# Antibody Fv variants against an NtrC family response regulator

The target is a DNA-binding NtrC family response regulator from Rhizobiaceae, and the sequence may cover just one domain. The binder, an antibody Fv, sits on a site formed by a strand and the neighbouring loops and helices.

Target sequence: MYKRTVLIVEDDLLIRMVLADTLADEGYNVIEAGTVLEAVAVLGRRKIDAVITDVDMPGGLSGLDLARMISSSDMKVPVIITSGGSIVAPEELPSDAVFMPKPYGMNAISAMVGEMTAAETRKMAS

Starting Fv: VH: EVQLVQSGAEVKKPGESLKISCKGSGYTSTLVFIGWVRQMPGKGLEWMGMIFLIDSNTRYSPSFQGQVTISADKSITTAYLQWSSLKASDTAMYYCARQSLRGKELRKFPWGQGTLVTVSS VL: DIVMTQTPLSSPVTLGQPASISCRSSQSLEGRFGANSLSWLQQRPGQPPRLLIYKVSDRASGVPDRFSGSGAGTDFTLKISRVEAEDVGVYYCMQRLYESWTFGGGTKVEIK

Backbone model:
């Protein structure tokens, strides 16, 4: 049984901890990053089944930059983009990304990850 | 193909309750909003509210807050619009429409065929 | 609360001639990263609305190229280069950001 790995890219430590705990309780392996550059390094070294990224992070790159980098690559990694302060218009999203504004329910985010990674599992099995 | 099929036309008297449905097919994702839109006879489109299928989080237009209830059963991809007590002024065409949260689906905005509700004594 | 205002309310047009519909939003429809969230819907007589244009200028699937959209910020335009009989109906501008939907008041296009 594959244990799916989720990369959380979030600089708010409390939000990151609660989200990581929620996903770990649902049986995911969780990797955390505080910047887009850390996230890119993880993606280059590890198989990641889903990415959750905040829009605004330190280090000069946004979560939308990360989502666009993933979208323009051969990686088929679903991306959830979140923001607490600004709205990412649906028209700004890369084709494989979804946007969920803060505050989000942890159950909603967990359900989104489950749905997005389940679609990936069906492709692998066939 | 994504399709939204609404329940059939209704003829009602003032004070009666009503629940109409919007059933989706051609997709399995719950990463969508289902919105309800009223069109009074000869008038334009009015947003009533919408529901996020995955968690049933619901948003209402201020004009409709407290006037209707929006709900969903995500297991059958169905949203509902409900009145506890209909008024003659509720006579209208009611549409549902689906907005995906996925960037790749923005070029699609499917609508149901409409449900005509007639409320008269 | 976003308010969207369309002009004209009615646009009678000779077959084969152009039509132009304006939409003004009370607030900018520009997202954090510069794209504008403005759609156009077409409602033919007796039919539900359908998506015509999204992202200001991108045509939905199956929409002929005589339909074009332009604009930014608060001011947007839908143009029909050569009106055909099948283009009769009511056109709505719309924003569909995540918190709510807002429609313009509609513009009726008809053959005179």
């Amino acid at each position: 049984m594959y244990k799916r790995t989720v990369l959380i890219v979030e600089d708010d430590l409390l939000i990151r901890m609660v989200l990581a705990d929620t996903l770990a309780d649902e049986g995911y392996n969780v990797i955390e990053a505080g910047t887009v550059l850390e996230a890119v390094a993880v993606l280059g070294r590890r198989k990641i089944d889903a990415v959750i990224t905040d829009v605004d992070m330190p280090g000069g790159l946004s979560g939308l930059d990360l989502a666009r980098m993933i979208s323009s690559s051969d990686m088929k990694v679903p991306v959830i983009i979140t923001s607490g302060g600004s709205i990412v218009a649906p028209e700004e999203l890369p084709s494989d990304a979804v946007f969920m504004p803060k505050p989000y329910g942890m159950n909603a985010i967990s359900a989104m990850v489950g749905e997005m990674t389940a679609a990936e599992t069906r492709k692998m099995a066939s | 193909e994504v399709q939204l099929v609404q329940s059939g036309a209704e003829v009602k008297k003032p004070g009666e309750s009503l629940k109409i449905s919007c059933k989706g097919s051609g997709y399995t994702s719950t990463l969508v909003f289902i919105g309800w839109v009223r069109q009074m006879p000869g008038k334009g489109l009015e947003w009533m509210g919408m529901i996020f299928l995955i968690d049933s989080n619901t948003r209402y237009s201020p004009s409709f807050q407290g006037q209707v209830t929006i709900s969903a059963d995500k297991s059958i991809t169905t949203a509902y619009l409900q009145w506890s007590s209909l008024k003659a002024s509720d006579t209208a065409m009611y549409y549902c429409a689906r907005q995906s949260l996925r960037g790749k689906e923005l070029r699609k905005f499917p609508w149901g065929q409409g449900t005509l509700v007639t409320v008269s004594s | 609360d976003i308010v969207m205002t369309q002009t004209p309310l009615s646009s009678p047009v000779t077959l084969g001639q152009p039509a132009s519909i304006s939409c003004r939003s009370s607030q900018s429809l520009e997202g954090r990263f510069g794209a504008n969230s403005l759609s156009w819907l077409q409602q033919r007589p007796g039919q539900p609305p359908r998506l015509l244009i999204y992202k200001v200028s991108d045509r939905a699937s199956g929409v002929p190229d005589r339909f074009s959209g332009s604009g930014a910020g608060t001011d947007f335009t839908l143009k029909i280069s050569r009106v055909e009989a099948e283009d009769v109906g009511v056109y709505y501008c719309m924003q569909r950001l995540y918190e709510s939907w807002t429609f313009g008041g509609g513009t009726k296009v008809e053959i005179k």

All structures and binding effects described here are computed, and none is measured. Binder residues carry HC (heavy chain) or LC (light chain) and are numbered sequentially along each chain. Residues without either prefix belong to the target.

Initially, HC CDR-H3 lies along target S95 to V98, the other HC loops reach the helix bearing M112 and E115, and the LC gathers around I87 to E92. Each variant is built on and compared with the reference, the best design so far.

## HC G103->Y

HC G103->Y is predicted to be strongly deleterious. This CDR-H3 glycine makes a backbone hydrogen bond with target A97, whereas the tyrosine variant cannot be placed reliably. The close approach of the two backbones probably leaves no room for a ring.

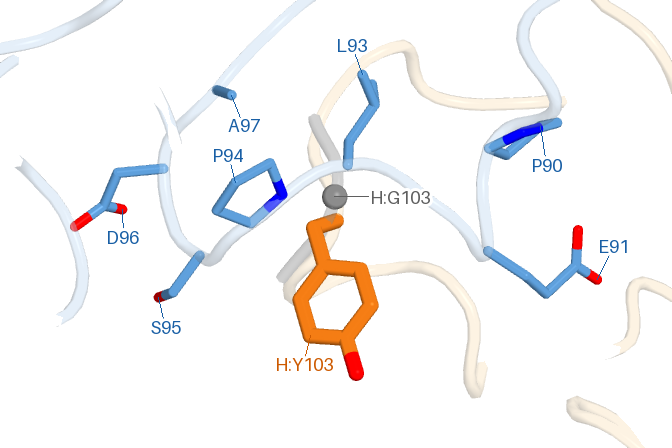
HC G103->Y near target S95, D96 and A97, with the old side chain gray, the new one orange and target residues blue. Throughout, dashed lines are the polar contacts of just the one model drawn; the discussion ignores those that don't recur across predictions.

## HC K104->A

The prediction for HC K104->A is neutral, so the reference stands. Alanine keeps both the backbone hydrogen bond and the packing with target S95, suggesting that this CDR-H3 position works mainly through its backbone.

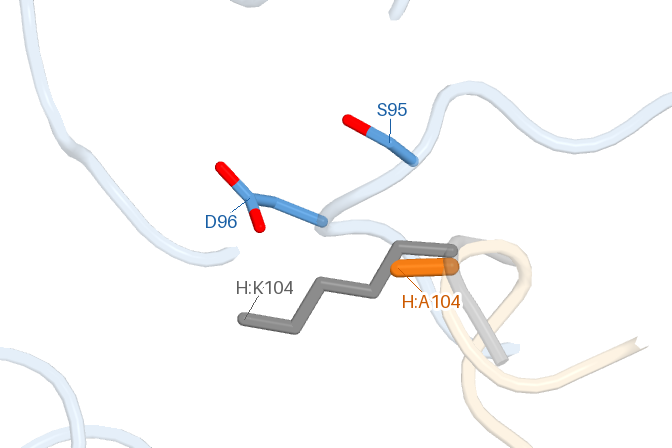
HC K104->A beside target S95 and D96.

## HC K104->R + HC L106->S

Together, HC K104->R + HC L106->S are predicted to be neutral and are not kept. Arginine retains the S95 contacts and adds a salt bridge to target D96. Serine still touches P90 but loses the leucine's contact with E91. A gain may offset a loss, or neither may matter much.

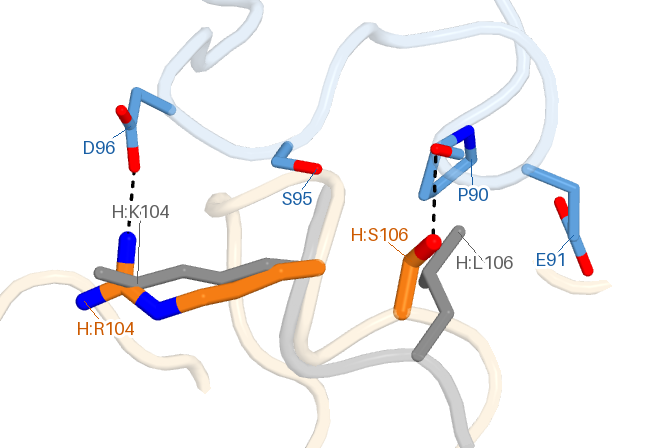
HC K104->R + HC L106->S with target P90, E91, S95 and D96.

## LC N36->K + LC Y98->M

A strongly deleterious effect is predicted for LC N36->K + LC Y98->M. LC position 36, in CDR-L1, only grazes target E91 with either side chain. In CDR-L3, tyrosine rests on I87, P90 and F99 and hydrogen bonds to the V88 backbone. Methionine leaves I87 but contacts V88, P90, L93 and F99, while LC R32 loses its backbone bond to I87. These mixed changes do not clearly explain so large a drop.

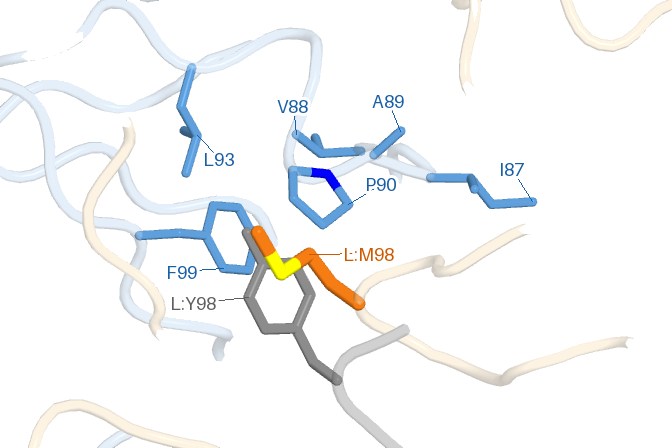
LC Y98->M among target I87, V88, P90, L93 and F99.

## HC S29->I + HC T30->V

HC S29->I + HC T30->V is predicted to be deleterious. Both original CDR-H1 residues hydrogen bond to target E115. Isoleucine makes no lasting contact, and valine merely leans on the glutamate. Replacing hydroxyls with hydrocarbon likely deprives that carboxylate of polar partners.

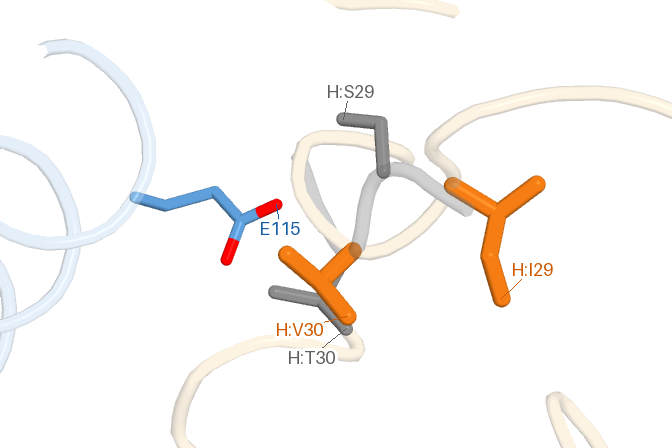
HC S29->I + HC T30->V next to target E115.

## HC D55->L + LC N36->Y

The pair HC D55->L + LC N36->Y comes out as deleterious in the prediction. Leucine in CDR-H2 meets target A108 as aspartate does, and tyrosine, like asparagine, hardly reaches E91. Elsewhere, LC Y98 loses its bond to V88, but that also happens with the neutral HC K104->A, so the contacts leave this result unexplained.

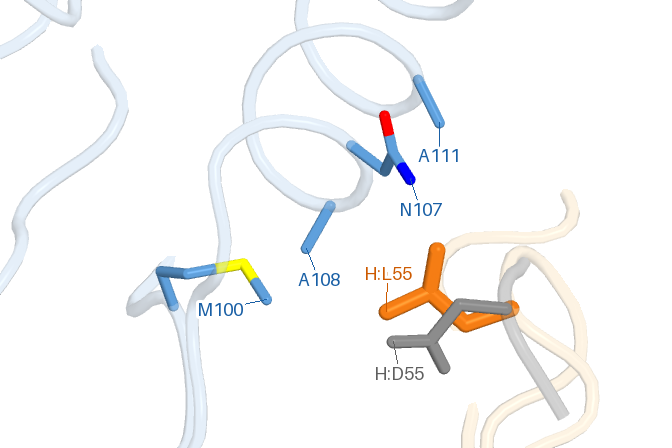
HC D55->L near target M100, N107, A108 and A111.

## HC G103->F

HC G103->F is predicted to be highly deleterious. As with tyrosine, no dependable bound arrangement emerges to replace the one in which glycine bonds to target A97. Both results suggest that an aromatic side chain does not fit here.

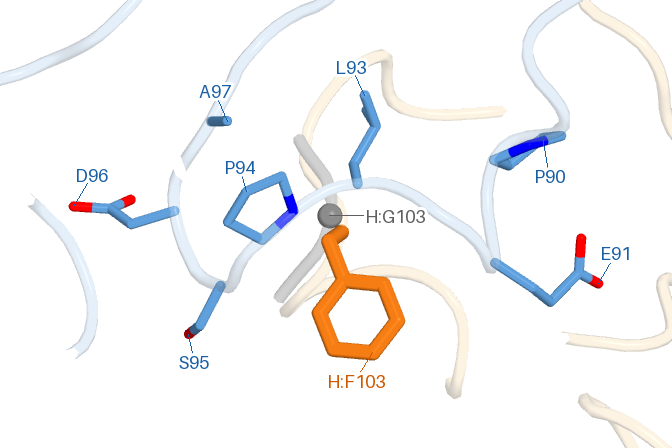
HC G103->F with target L93 through A97.

## LC F33->Y + LC A35->G

For LC F33->Y + LC A35->G, the predicted effect is strongly deleterious. The CDR-L1 phenylalanine contacts target V55, S62, L64, V88 and E92. Tyrosine gains a hydrogen bond to S62 but gives up both valines. Glycine keeps the alanine's backbone bond to E92 but loses its packing against E91 and E92. Reduced packing or a looser loop could be responsible, and the two edits cannot be separated.

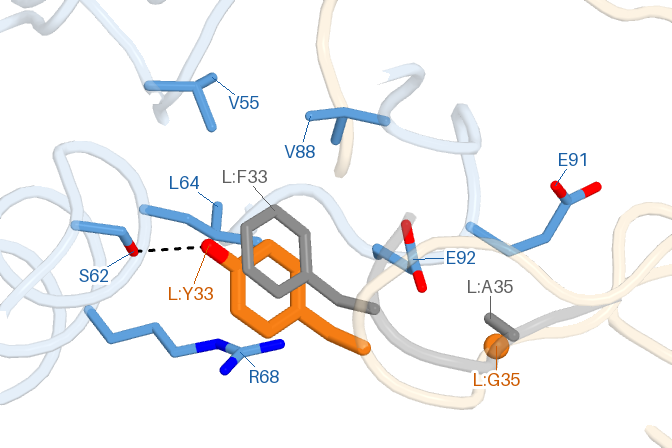
LC F33->Y + LC A35->G with target V55, S62, L64, V88, E91 and E92.

## HC L31->V + LC Y98->R

HC L31->V + LC Y98->R is predicted to be neutral, leaving the reference unchanged. In CDR-H1, valine keeps target M112 and trades E115 and M116 for V98. Arginine loses nearly all the tyrosine's contacts and just brushes I87, while HC L101 gains a backbone bond to F99. Either the tyrosine is dispensable or other changes compensate.

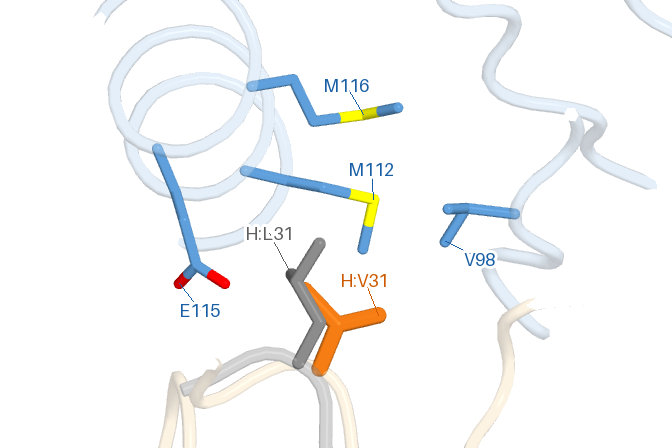
HC L31->V with target V98, M112, E115 and M116.

## LC F33->K

LC F33->K is predicted to be beneficial and becomes the reference. Lysine leaves the phenylalanine's largely hydrophobic patch and forms a salt bridge with target D65, lying against R68 despite their like charges. Across the interface, HC N57 and HC R59 gain hydrogen bonds to the backbones of P103 and K102, respectively. The salt bridge and these wider adjustments apparently outweigh the lost packing.

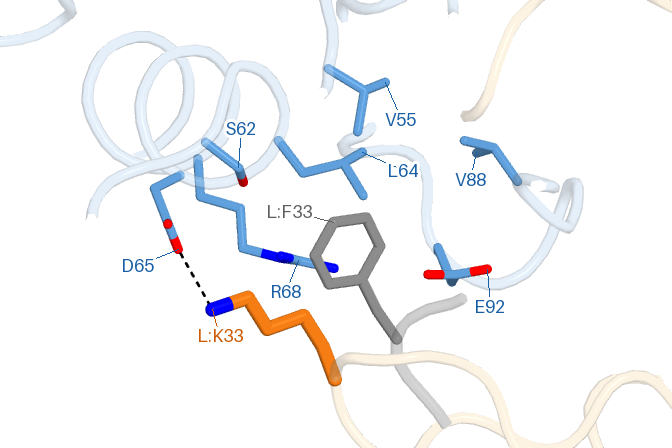
LC F33->K with target V55, L64, D65, R68 and E92.

## HC F52->I + HC L101->Y

The prediction for HC F52->I + HC L101->Y is strongly deleterious. In CDR-H2, phenylalanine rests on target P101, which isoleucine scarcely reaches. In CDR-H3, tyrosine packs against V98, F99 and M112 but lacks the leucine's backbone bond to F99. Added bulk may be a poor substitute for backbone pairing, although either edit could carry the cost.

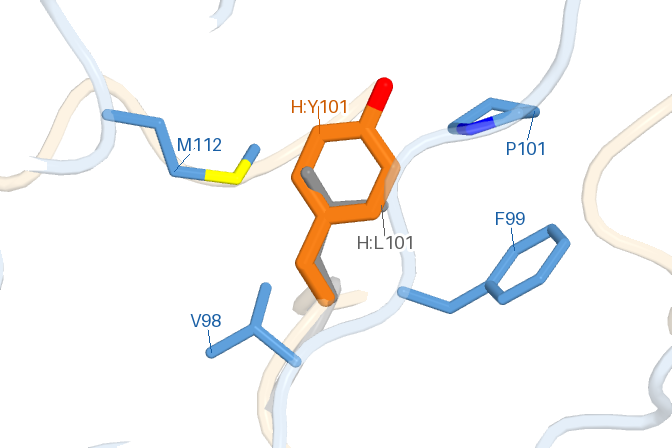
HC L101->Y with target V98, F99, P101 and M112.

## HC R102->Y + HC L106->S

Combining HC R102->Y + HC L106->S is predicted to be deleterious. Tyrosine keeps the arginine's contact with target V98 and adds D96 and M116, while serine largely withdraws from P90 and E91. The hydrogen bonds from HC N57 and HC R59 disappear too. The same serine appears in a neutral pair above, which casts suspicion on the tyrosine, though the partner edit and reference differ.

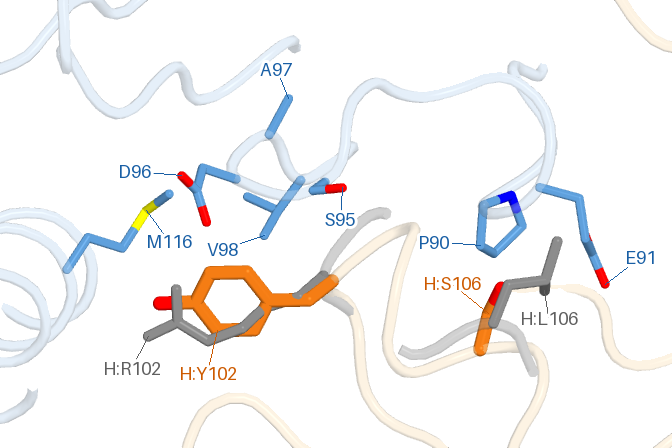
HC R102->Y + HC L106->S with target P90, E91, D96, V98 and M116.

## HC I54->L + LC G31->S

A beneficial effect is predicted for HC I54->L + LC G31->S, and both edits enter the reference. The CDR-H2 leucine keeps target M112 and exchanges A111 for M100 and A108. In CDR-L1, serine settles against E92, which glycine only skims. A closer fit at either site could explain the gain, which comes despite LC R32 losing hydrogen bonds to S86 and E92.

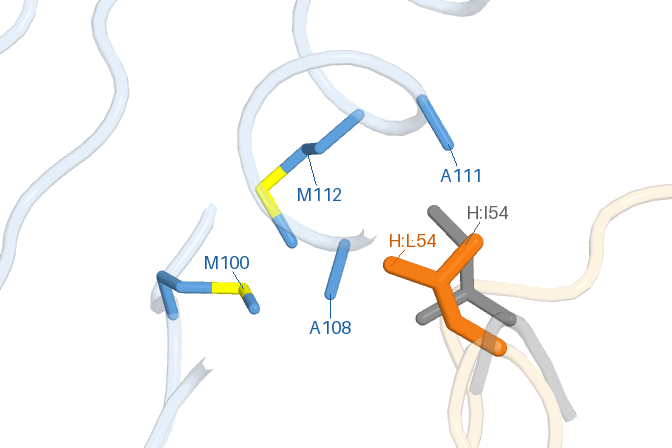
HC I54->L among target M100, A108, A111 and M112.

## HC F52->L + LC L97->M

HC F52->L + LC L97->M is predicted to be beneficial and is carried forward. The reference's phenylalanine touches target M100, P101 and M112, whereas leucine retains only P101. In CDR-L3, methionine sits on A89 just as its predecessor does. The contacts offer no clear reason for the improvement.

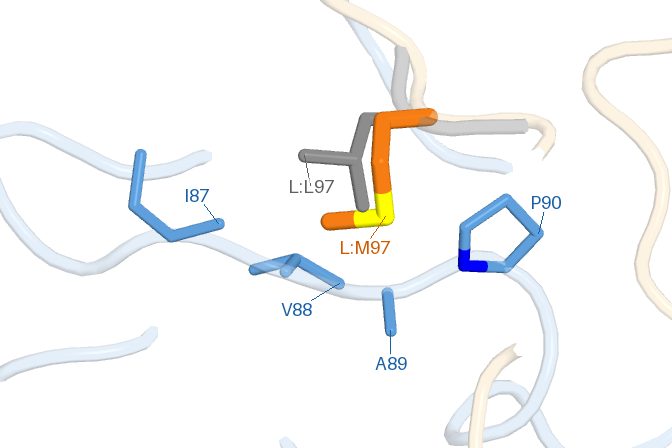
LC L97->M beside target I87, V88, A89 and P90.

## HC S29->Y + LC S37->H

HC S29->Y + LC S37->H is predicted to be strongly deleterious. Tyrosine forfeits the serine's hydrogen bond to target E115. Histidine in CDR-L1 presses against A89 and E91, where serine makes only slight contact, and LC A35 loses its packing on E91. The missing bond, crowding near E91, or both may be the cause.

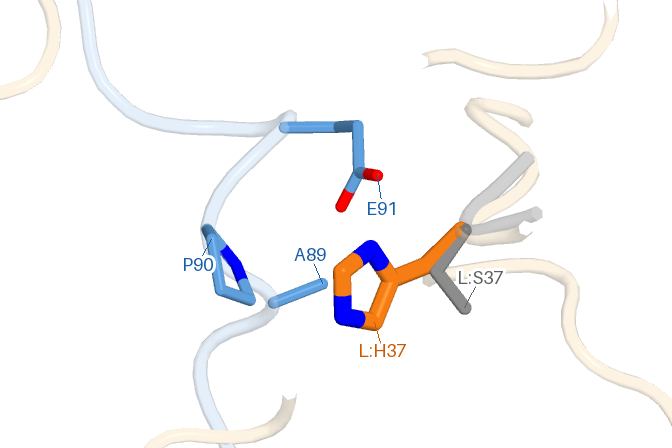
LC S37->H next to target A89, P90 and E91.

## The final design

The best design carries HC F52->L + HC I54->L + LC G31->S + LC F33->K + LC L97->M. It is predicted to be far better than the start, and its interface is modelled with confidence.

Final Fv: VH: EVQLVQSGAEVKKPGESLKISCKGSGYTSTLVFIGWVRQMPGKGLEWMGMILLLDSNTRYSPSFQGQVTISADKSITTAYLQWSSLKASDTAMYYCARQSLRGKELRKFPWGQGTLVTVSS VL: DIVMTQTPLSSPVTLGQPASISCRSSQSLESRKGANSLSWLQQRPGQPPRLLIYKVSDRASGVPDRFSGSGAGTDFTLKISRVEAEDVGVYYCMQRMYESWTFGGGTKVEIK

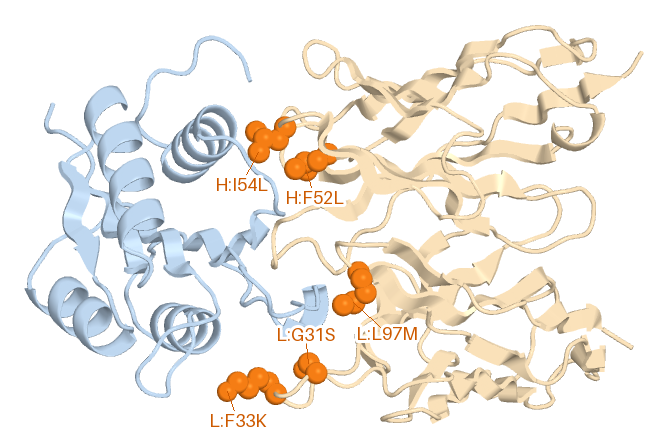
The final complex, with the target pale blue, the binder pale orange and side chains that differ from the start as orange spheres.

## What this target wants from a binder

The predictions favor a CDR-H3 whose backbone pairs with the target: HC L101 with F99, HC G103 with A97 and HC K104 with S95. Glycine is preferred at HC 103, while HC 104 tolerates other side chains.

Around this core, they favor leucines at HC 52 and HC 54 against the hydrophobic M100, P101, A108 and M112 surface, methionine at LC 97 on A89, and serine at LC 31 beside E92, although these gains all come in pairs. Small hydroxyl residues at HC 29 and HC 30 appear to suit E115. Lysine at LC 33, facing D65, is the only gain traced to a single edit.

The clearest thing to avoid is an aromatic ring at HC 103. Paired edits also argue against bulky residues at HC 29, rings at HC 101, HC 102 or LC 37, glycine at LC 35, and replacing LC N36. Extra contacts alone do not reliably improve predicted binding.